The target was a thioredoxin domain-containing protein, possibly just one domain of it. Its binding site comprised a short helix and neighboring loops, where exposed nonpolar side chains lay among charged ones.

Target sequence: MRRIVKFEKNDCNPCAMVSDLLDKKGVEYERVNPFDNPEMAVKYRVRSVPTVILFEENKEIKRTIGFKPEEINEIISMI

Starting 80-residue minibinder: EEIEEFFDYLEEVFKILKEDEEAFEEAKLMALAAVKQARKLLRKVRNSRRFRRRLRRIVEKYLSSERNRELYEEFMEVLQ

Folding the sequences together gives this model.
């Protein structure tokens, strides 16, 4: 089973732009704030937000960093 | 393992703080999140003294500059 996780923070315009794109595509995703879940940022080596990661179970398949519509659409196509 | 992943991550973030002016603000935020992870790991490790010693060494190596004073103080609180 594949799932999308979006690493984000409050007051982040690029994070909002990523959410707008995911929402327009009707894609379900999990939101993770590194301050609430620092262990996930460390484990998956997330050094900036927004970062979108496609997982299959607990294995990372692909990620994109920042607001990059073409890369995000590619991740969506891989669900 | 989990401890090695943490120190590898921390050193990577700290290098950005030292070397990459453009990425500095994002790296600072991620380092502040890492303060919370350090505190959590301290409660889990068997040898907290060894963990503290290693953390202190990395903090002193990378966060000695004036611009990193806030981060330095946050990590030194964990080391208490």
């Amino acid at each position: 089973m594949r799932r999308i996780v979006k690493f984000e923070k409050n007051d982040c315009n690029p994070c909002a732009m990523v959410s707008d794109l995911l929402d327009k595509k009707g894609v379900e995703y999990e939101r993770v704030n590194p301050f609430d879940n620092p262990e996930m940022a460390v484990k998956y080596r997330v050094r900036s937000v927004p970062t979108v990661i496609l997982f299959e179970e607990n294995k990372e398949i692909k990620r994109t960093i920042g607001f990059k519509p073409e890369e995000i659409n590619e991740i969506i196509s891989m669900i | 393992e989990e401890i090695e992943e943490f120190f590898d991550y921390l050193e990577e973030v700290f290098k950005i703080l030292k070397e990459d002016e453009e990425a500095f603000e994002e790296a600072k935020l991620m380092a502040l999140a890492a303060v919370k992870q350090a505190r959590k790991l301290l409660r889990k490790v068997r040898n907290s003294r060894r963990f503290r010693r290693r953390l202190r060494r990395i903090v002193e190596k990378y966060l000695s500059s004036e611009r990193n004073r806030e981060l330095y103080e946050e990590f030194m609180e964990v080391l208490q």

The binder's first helix faced target V42, R45 and R47, while its second ran across target P34, F35, P38 and E39. All structures and outcomes here were computational predictions, not measurements. Each trial made substitutions in the incumbent, the best design up to that point.

## Trial 1: L29G + M30S

In the binder's second helix, L29 touched target K9 and F35, and M30 touched target P34 and R47. With L29G + M30S, the design was expected to be a much weaker binder. No reliable pose emerged. Lost nonpolar surface was a likely cause, and glycine may also have loosened the helix.

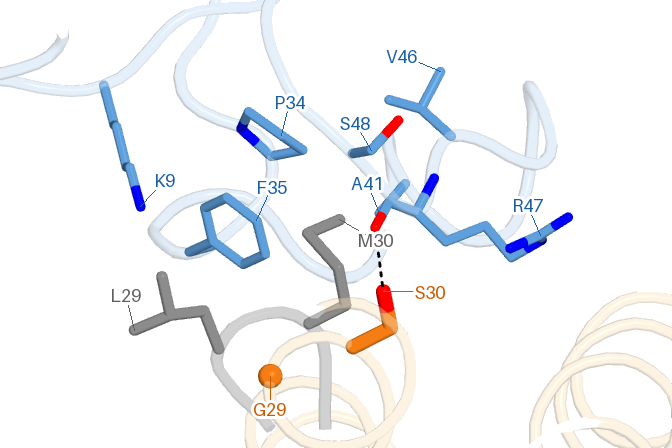
L29G + M30S near target K9, P34, F35 and R47, with old side chains gray, new ones orange and target residues blue. Here and below, any dashes link polar atoms that lie close in one sampled model; the text goes by what most predictions agree on, which may be fewer bonds.

## Trial 2: F6L + E26N + A33V

Binder F6 rested on target V42, and A33 on target P34 and F35. Binder E26 met target S48 and hydrogen-bonded to the V49 backbone. Replacing all three gave a predicted stronger binder, which became the incumbent.

V33 additionally reached target P38, L6 only grazed V42, and N26 kept S48 but lost the hydrogen bond. Elsewhere, binder E5 gained contact with target K43. Valine may have filled the nonpolar patch better, although its effect was not isolated.

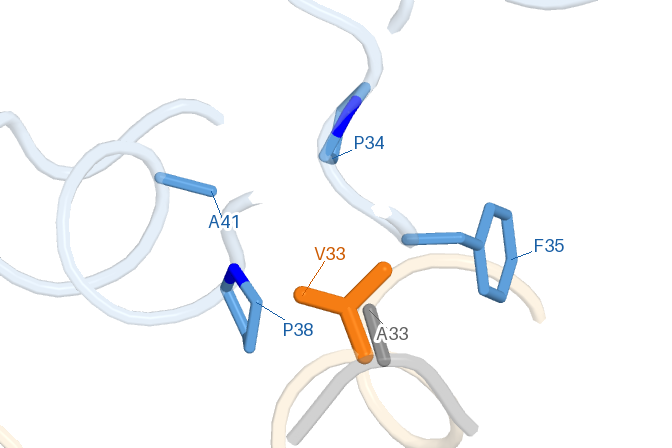
A33V beside target P34, F35 and P38.

## Trial 3: L32V + V33F + K36I

Binder L32, V33 and K36 all leaned on target F35, with K36 also hydrogen-bonding to its backbone. The triple variant was expected to bind far more weakly and could not be placed with confidence. Phenylalanine was perhaps too bulky for the space valine had occupied.

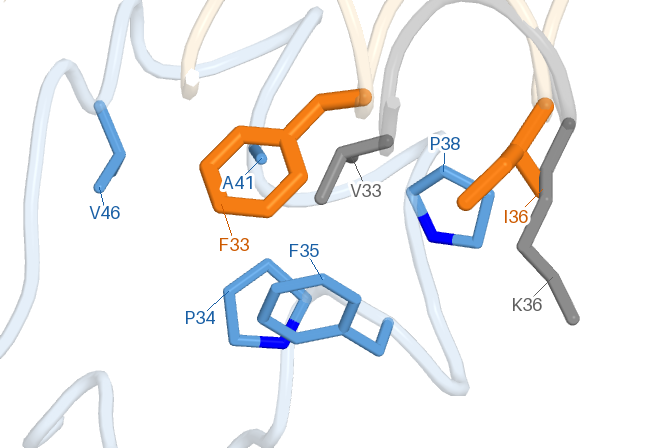
V33F + K36I against target P34, F35 and P38.

## Trial 4: Y9F + M30E

In the first helix, Y9 contacted target V42, R45 and V46, hydrogen-bonding to the V46 backbone. Binder M30 lay against target R47. A much weaker binder was predicted, with no dependable pose. Phenylalanine lacks tyrosine's hydrogen-bonding hydroxyl, and glutamate put a charge in place of a nonpolar chain, so either could have been responsible.

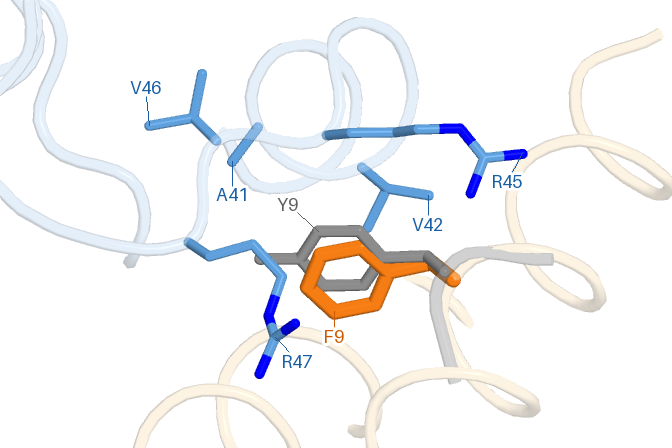
Y9F near target V42, R45 and V46.

## Trial 5: L6A + K40R

Binder L6 and K40 only brushed target V42 and E39, respectively. The variant was expected to be a far weaker binder. Both new residues kept those marginal contacts, but binder E5 left target K43, D8 lost its salt bridge to target R45, and Q37 lost its hydrogen bond to target E39. The local contacts did not explain these wider losses.

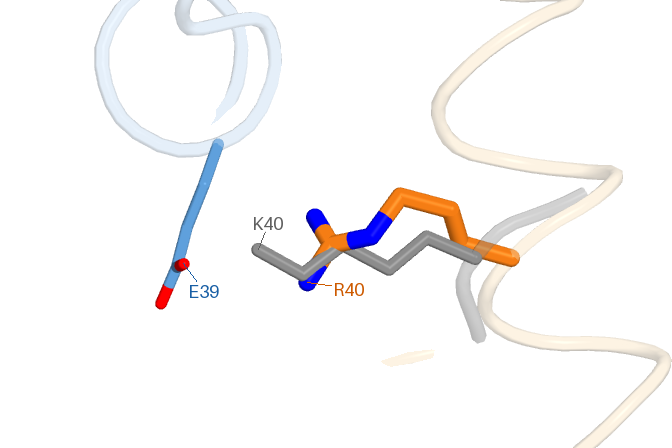
K40R opposite target E39.

## Trial 6: L6R + L29M

Binder L6 sat at the edge of target V42, while L29 pressed against target K9 and F35. Predicted binding fell sharply with L6R + L29M, leaving the pose uncertain. Arginine may have been unwelcome near the target's basic residues, or flexible methionine may have fitted less snugly than leucine.

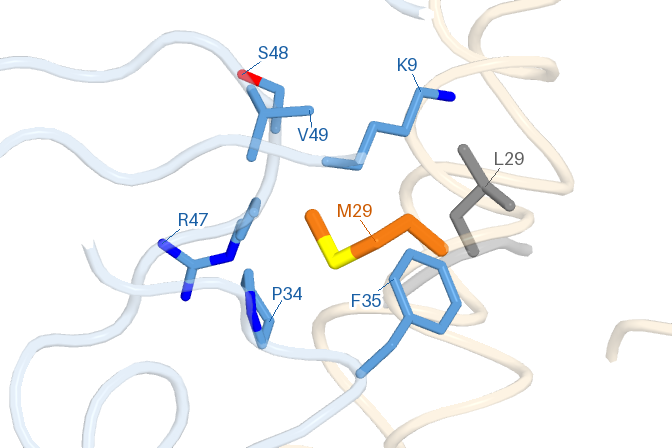
L29M near target K9, P34 and F35.

## Trial 7: Y9L + L32M

These substitutions replaced binder Y9, which hydrogen-bonded to target V46, and L32, which touched target F35. The result was expected to be a much weaker binder, and its contacts could not be assigned. Like phenylalanine, leucine could not supply the hydroxyl, suggesting a cause shared with trial 4.

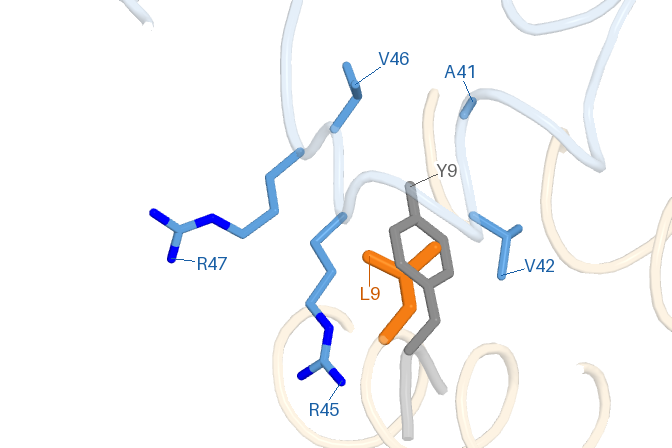
Y9L beside target V42, R45 and V46.

## Trial 8: E12Q + L32E + V33N

Binder E12 formed salt bridges with target R45 and R47, while L32 and V33 covered the patch around target F35. Far weaker binding was predicted for the variant, which found no convincing pose. Neutralizing E12 or setting polar asparagine against nonpolar rings could each have been costly.

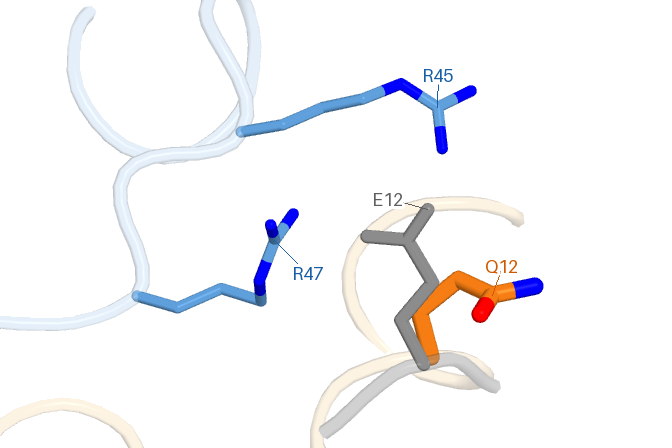
E12Q near target R45 and R47, with the variant overlaid on the earlier design's pose.

## Trial 9: D8E + Q37T

Binder D8 paired with target R45. Binder Q37 spanned target P38, E39 and V42 and hydrogen-bonded to the E39 backbone. Together, D8E + Q37T made an expected much weaker binder without a trustworthy pose. Because D8E preserved the charge, the shorter, beta-branched threonine seemed the likelier cause.

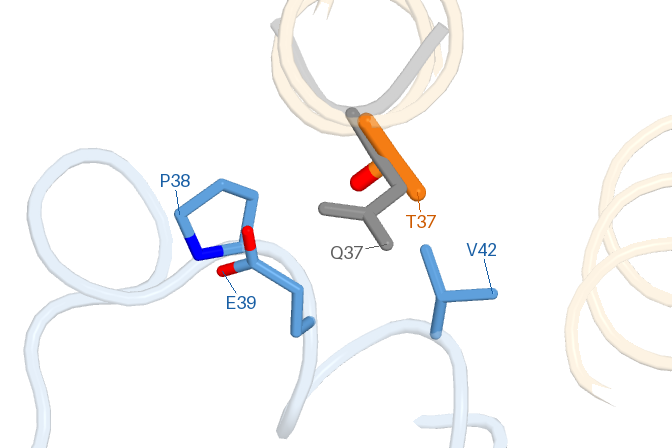
Q37T facing target P38, E39 and V42.

## Trial 10: M30Y + L32I + V33Y

Binder M30 touched target R47, L32 touched target F35, and V33 nestled among target P34, F35 and P38. Substituting all three greatly weakened predicted binding. No clear arrangement emerged, possibly because the tyrosines crowded the helix away from the target.

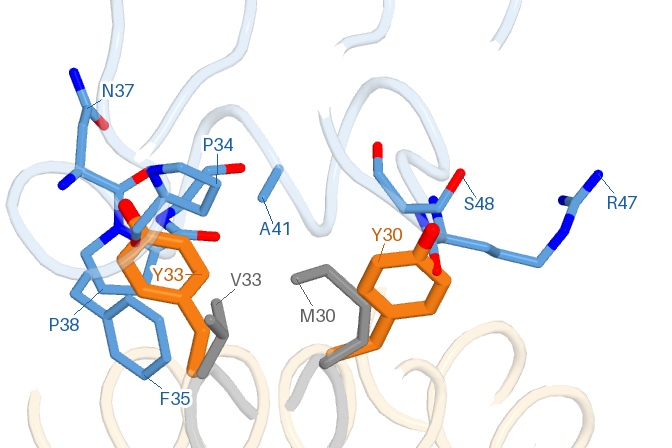
M30Y + V33Y overlaid on the earlier design's pose, near target P34, F35, P38 and R47.

## Trial 11: V33M + Q37H

Binder V33 and Q37, a helical turn apart, both contacted target P38. Their replacement was expected to yield a far weaker binder. M33 extended to target V42, but H37 lacked the hydrogen bond to target E39, and binder K36 no longer lay against target F35 and P38. The bulkier side chains may have displaced their neighbor.

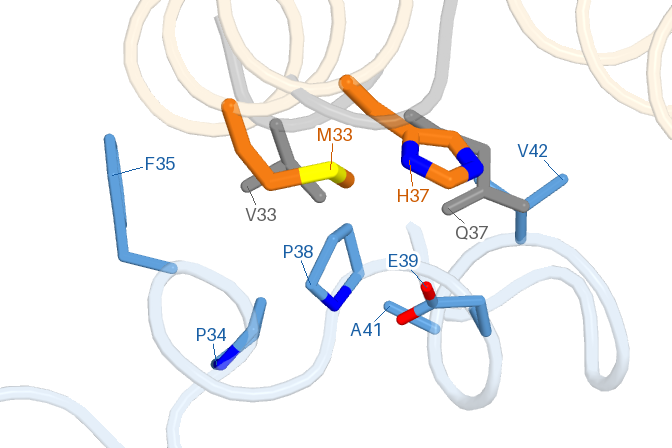
V33M + Q37H along target P34, F35, P38, E39 and V42.

## Trial 12: D8E + K36I

Binder D8 formed a salt bridge with target R45, and K36 lay across target F35 and P38, hydrogen-bonding to the F35 backbone. This variant was expected to be a stronger binder, and both substitutions were carried forward.

E8 kept the salt bridge, while I36 touched both rings without the hydrogen bond. Binder E2 also no longer sat near the like charge of target E39. Isoleucine plausibly suited the nonpolar patch, and the result suggested that the accompanying substitutions had caused the losses in trials 3 and 9.

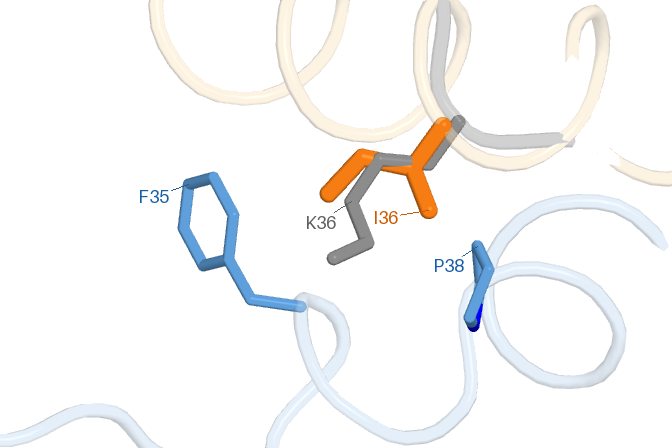
K36I against target F35 and P38.

## Trial 13: E5D + L29F

Binder E5 rested on target K43, and L29 on target K9 and F35. A weaker binder was predicted after E5D + L29F. D5 only skimmed the target, while F29 kept F35 but exchanged K9 for target P34 and V49. Binder K40 lost its salt bridge to target E39, so the larger ring may have shifted the helix.

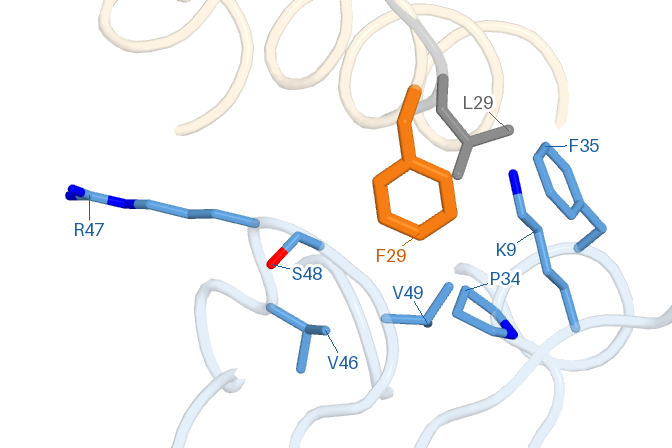
L29F among target K9, P34, F35 and V49.

## Trial 14: V13I + K40R

Binder V13, in the first helix, had no consistent target contact, whereas K40 paired with target E39. The variant was expected to bind more strongly and became the incumbent.

I13 lightly touched target R47, and R40 maintained the salt bridge. Binder Y9 lost some packing against target V46, and Q37 lost its hydrogen bond, so the contacts did not readily explain the gain. Arginine's acceptance here pointed toward L6A as the problem in trial 5, although the backgrounds differed.

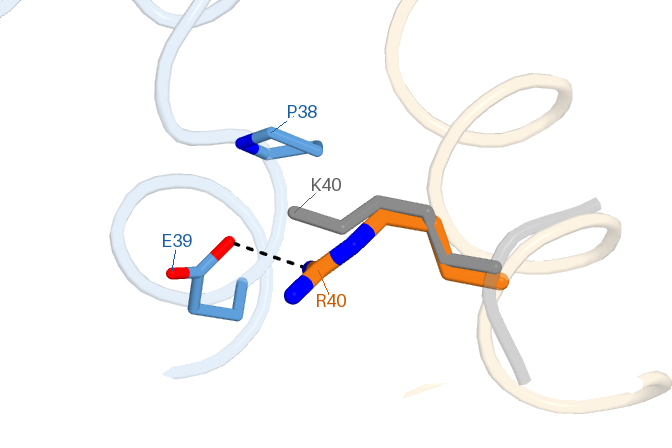
K40R near target P38 and E39.

## Trial 15: E12K + R40H

Binder E12 bridged target R45 and R47, and R40 paired with target E39. Changing both produced a predicted much weaker binder with no settled pose. Lysine probably repelled the target arginines, and mostly neutral histidine would have been a poor partner for glutamate.

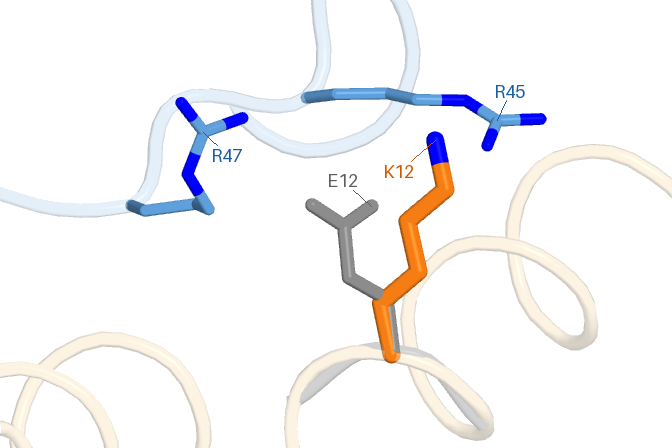
E12K beside target R45 and R47, with the variant superimposed on the earlier design's pose.

## Trial 16: M30T + L32I

Binder M30 now reached target P34, V46, R47 and S48, while L32 remained on target F35. Binding was expected to be far weaker with M30T + L32I. I32 retained its contact, but T30 touched only target R47, hydrogen-bonding to its backbone, and binder N26 left target S48. The new bond apparently could not replace methionine's reach.

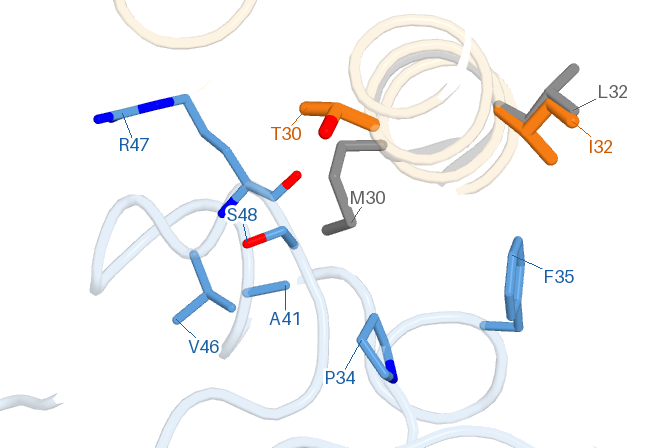
M30T + L32I near target P34, F35, R47 and S48.

## Trial 17: A23K + L32E

In the second helix, A23 made no lasting target contact and L32 touched target F35. The variant was expected to bind about as well as the incumbent, which was retained. K23 stayed free of steady contacts, and E32 still lay against F35, presumably through its methylene groups. This tolerance implicated E12Q or V33N in trial 8.

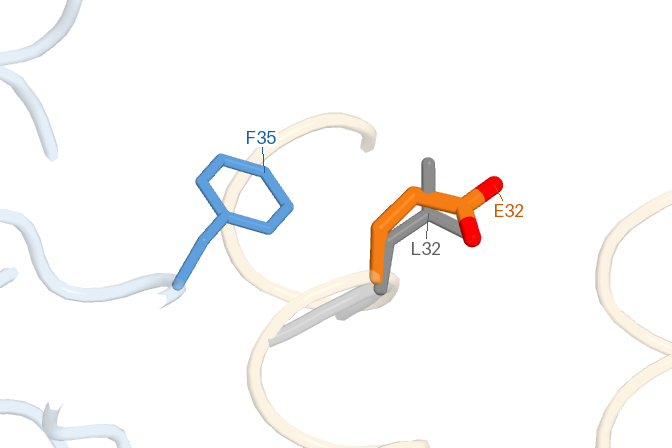
L32E beside target F35.

## The resulting design

The best design carried F6L + D8E + V13I + E26N + A33V + K36I + K40R. It was expected to be a much stronger binder than the starting design, and its interface was modelled with confidence.

Final sequence: EEIEELFEYLEEIFKILKEDEEAFENAKLMALVAVIQARRLLRKVRNSRRFRRRLRRIVEKYLSSERNRELYEEFMEVLQ

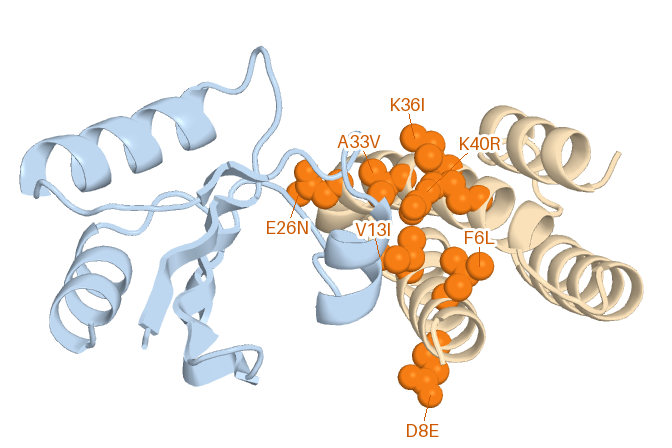
The final complex, with the target pale blue, the binder pale orange and side chains that differ from the start as orange spheres.

Because substitutions were always combined, preferences at single positions remained inferences. The predictions favored a nonpolar second-helix face over target P34, F35 and P38: leucine at binder position 29, long methionine at 30, compact valine at 33 and isoleucine at 36. Position 32 accepted leucine or glutamate. Around this core they favored tyrosine at 9 for the target V46 backbone, glutamine at 37 along the target helix, acidic residues at 8 and 12 for target R45 and R47, and a basic residue at 40 for target E39. They disfavored designs that shortened 29 or 30, put bulky or polar residues at 33, replaced binder Y9 or Q37, or removed the complementary charges.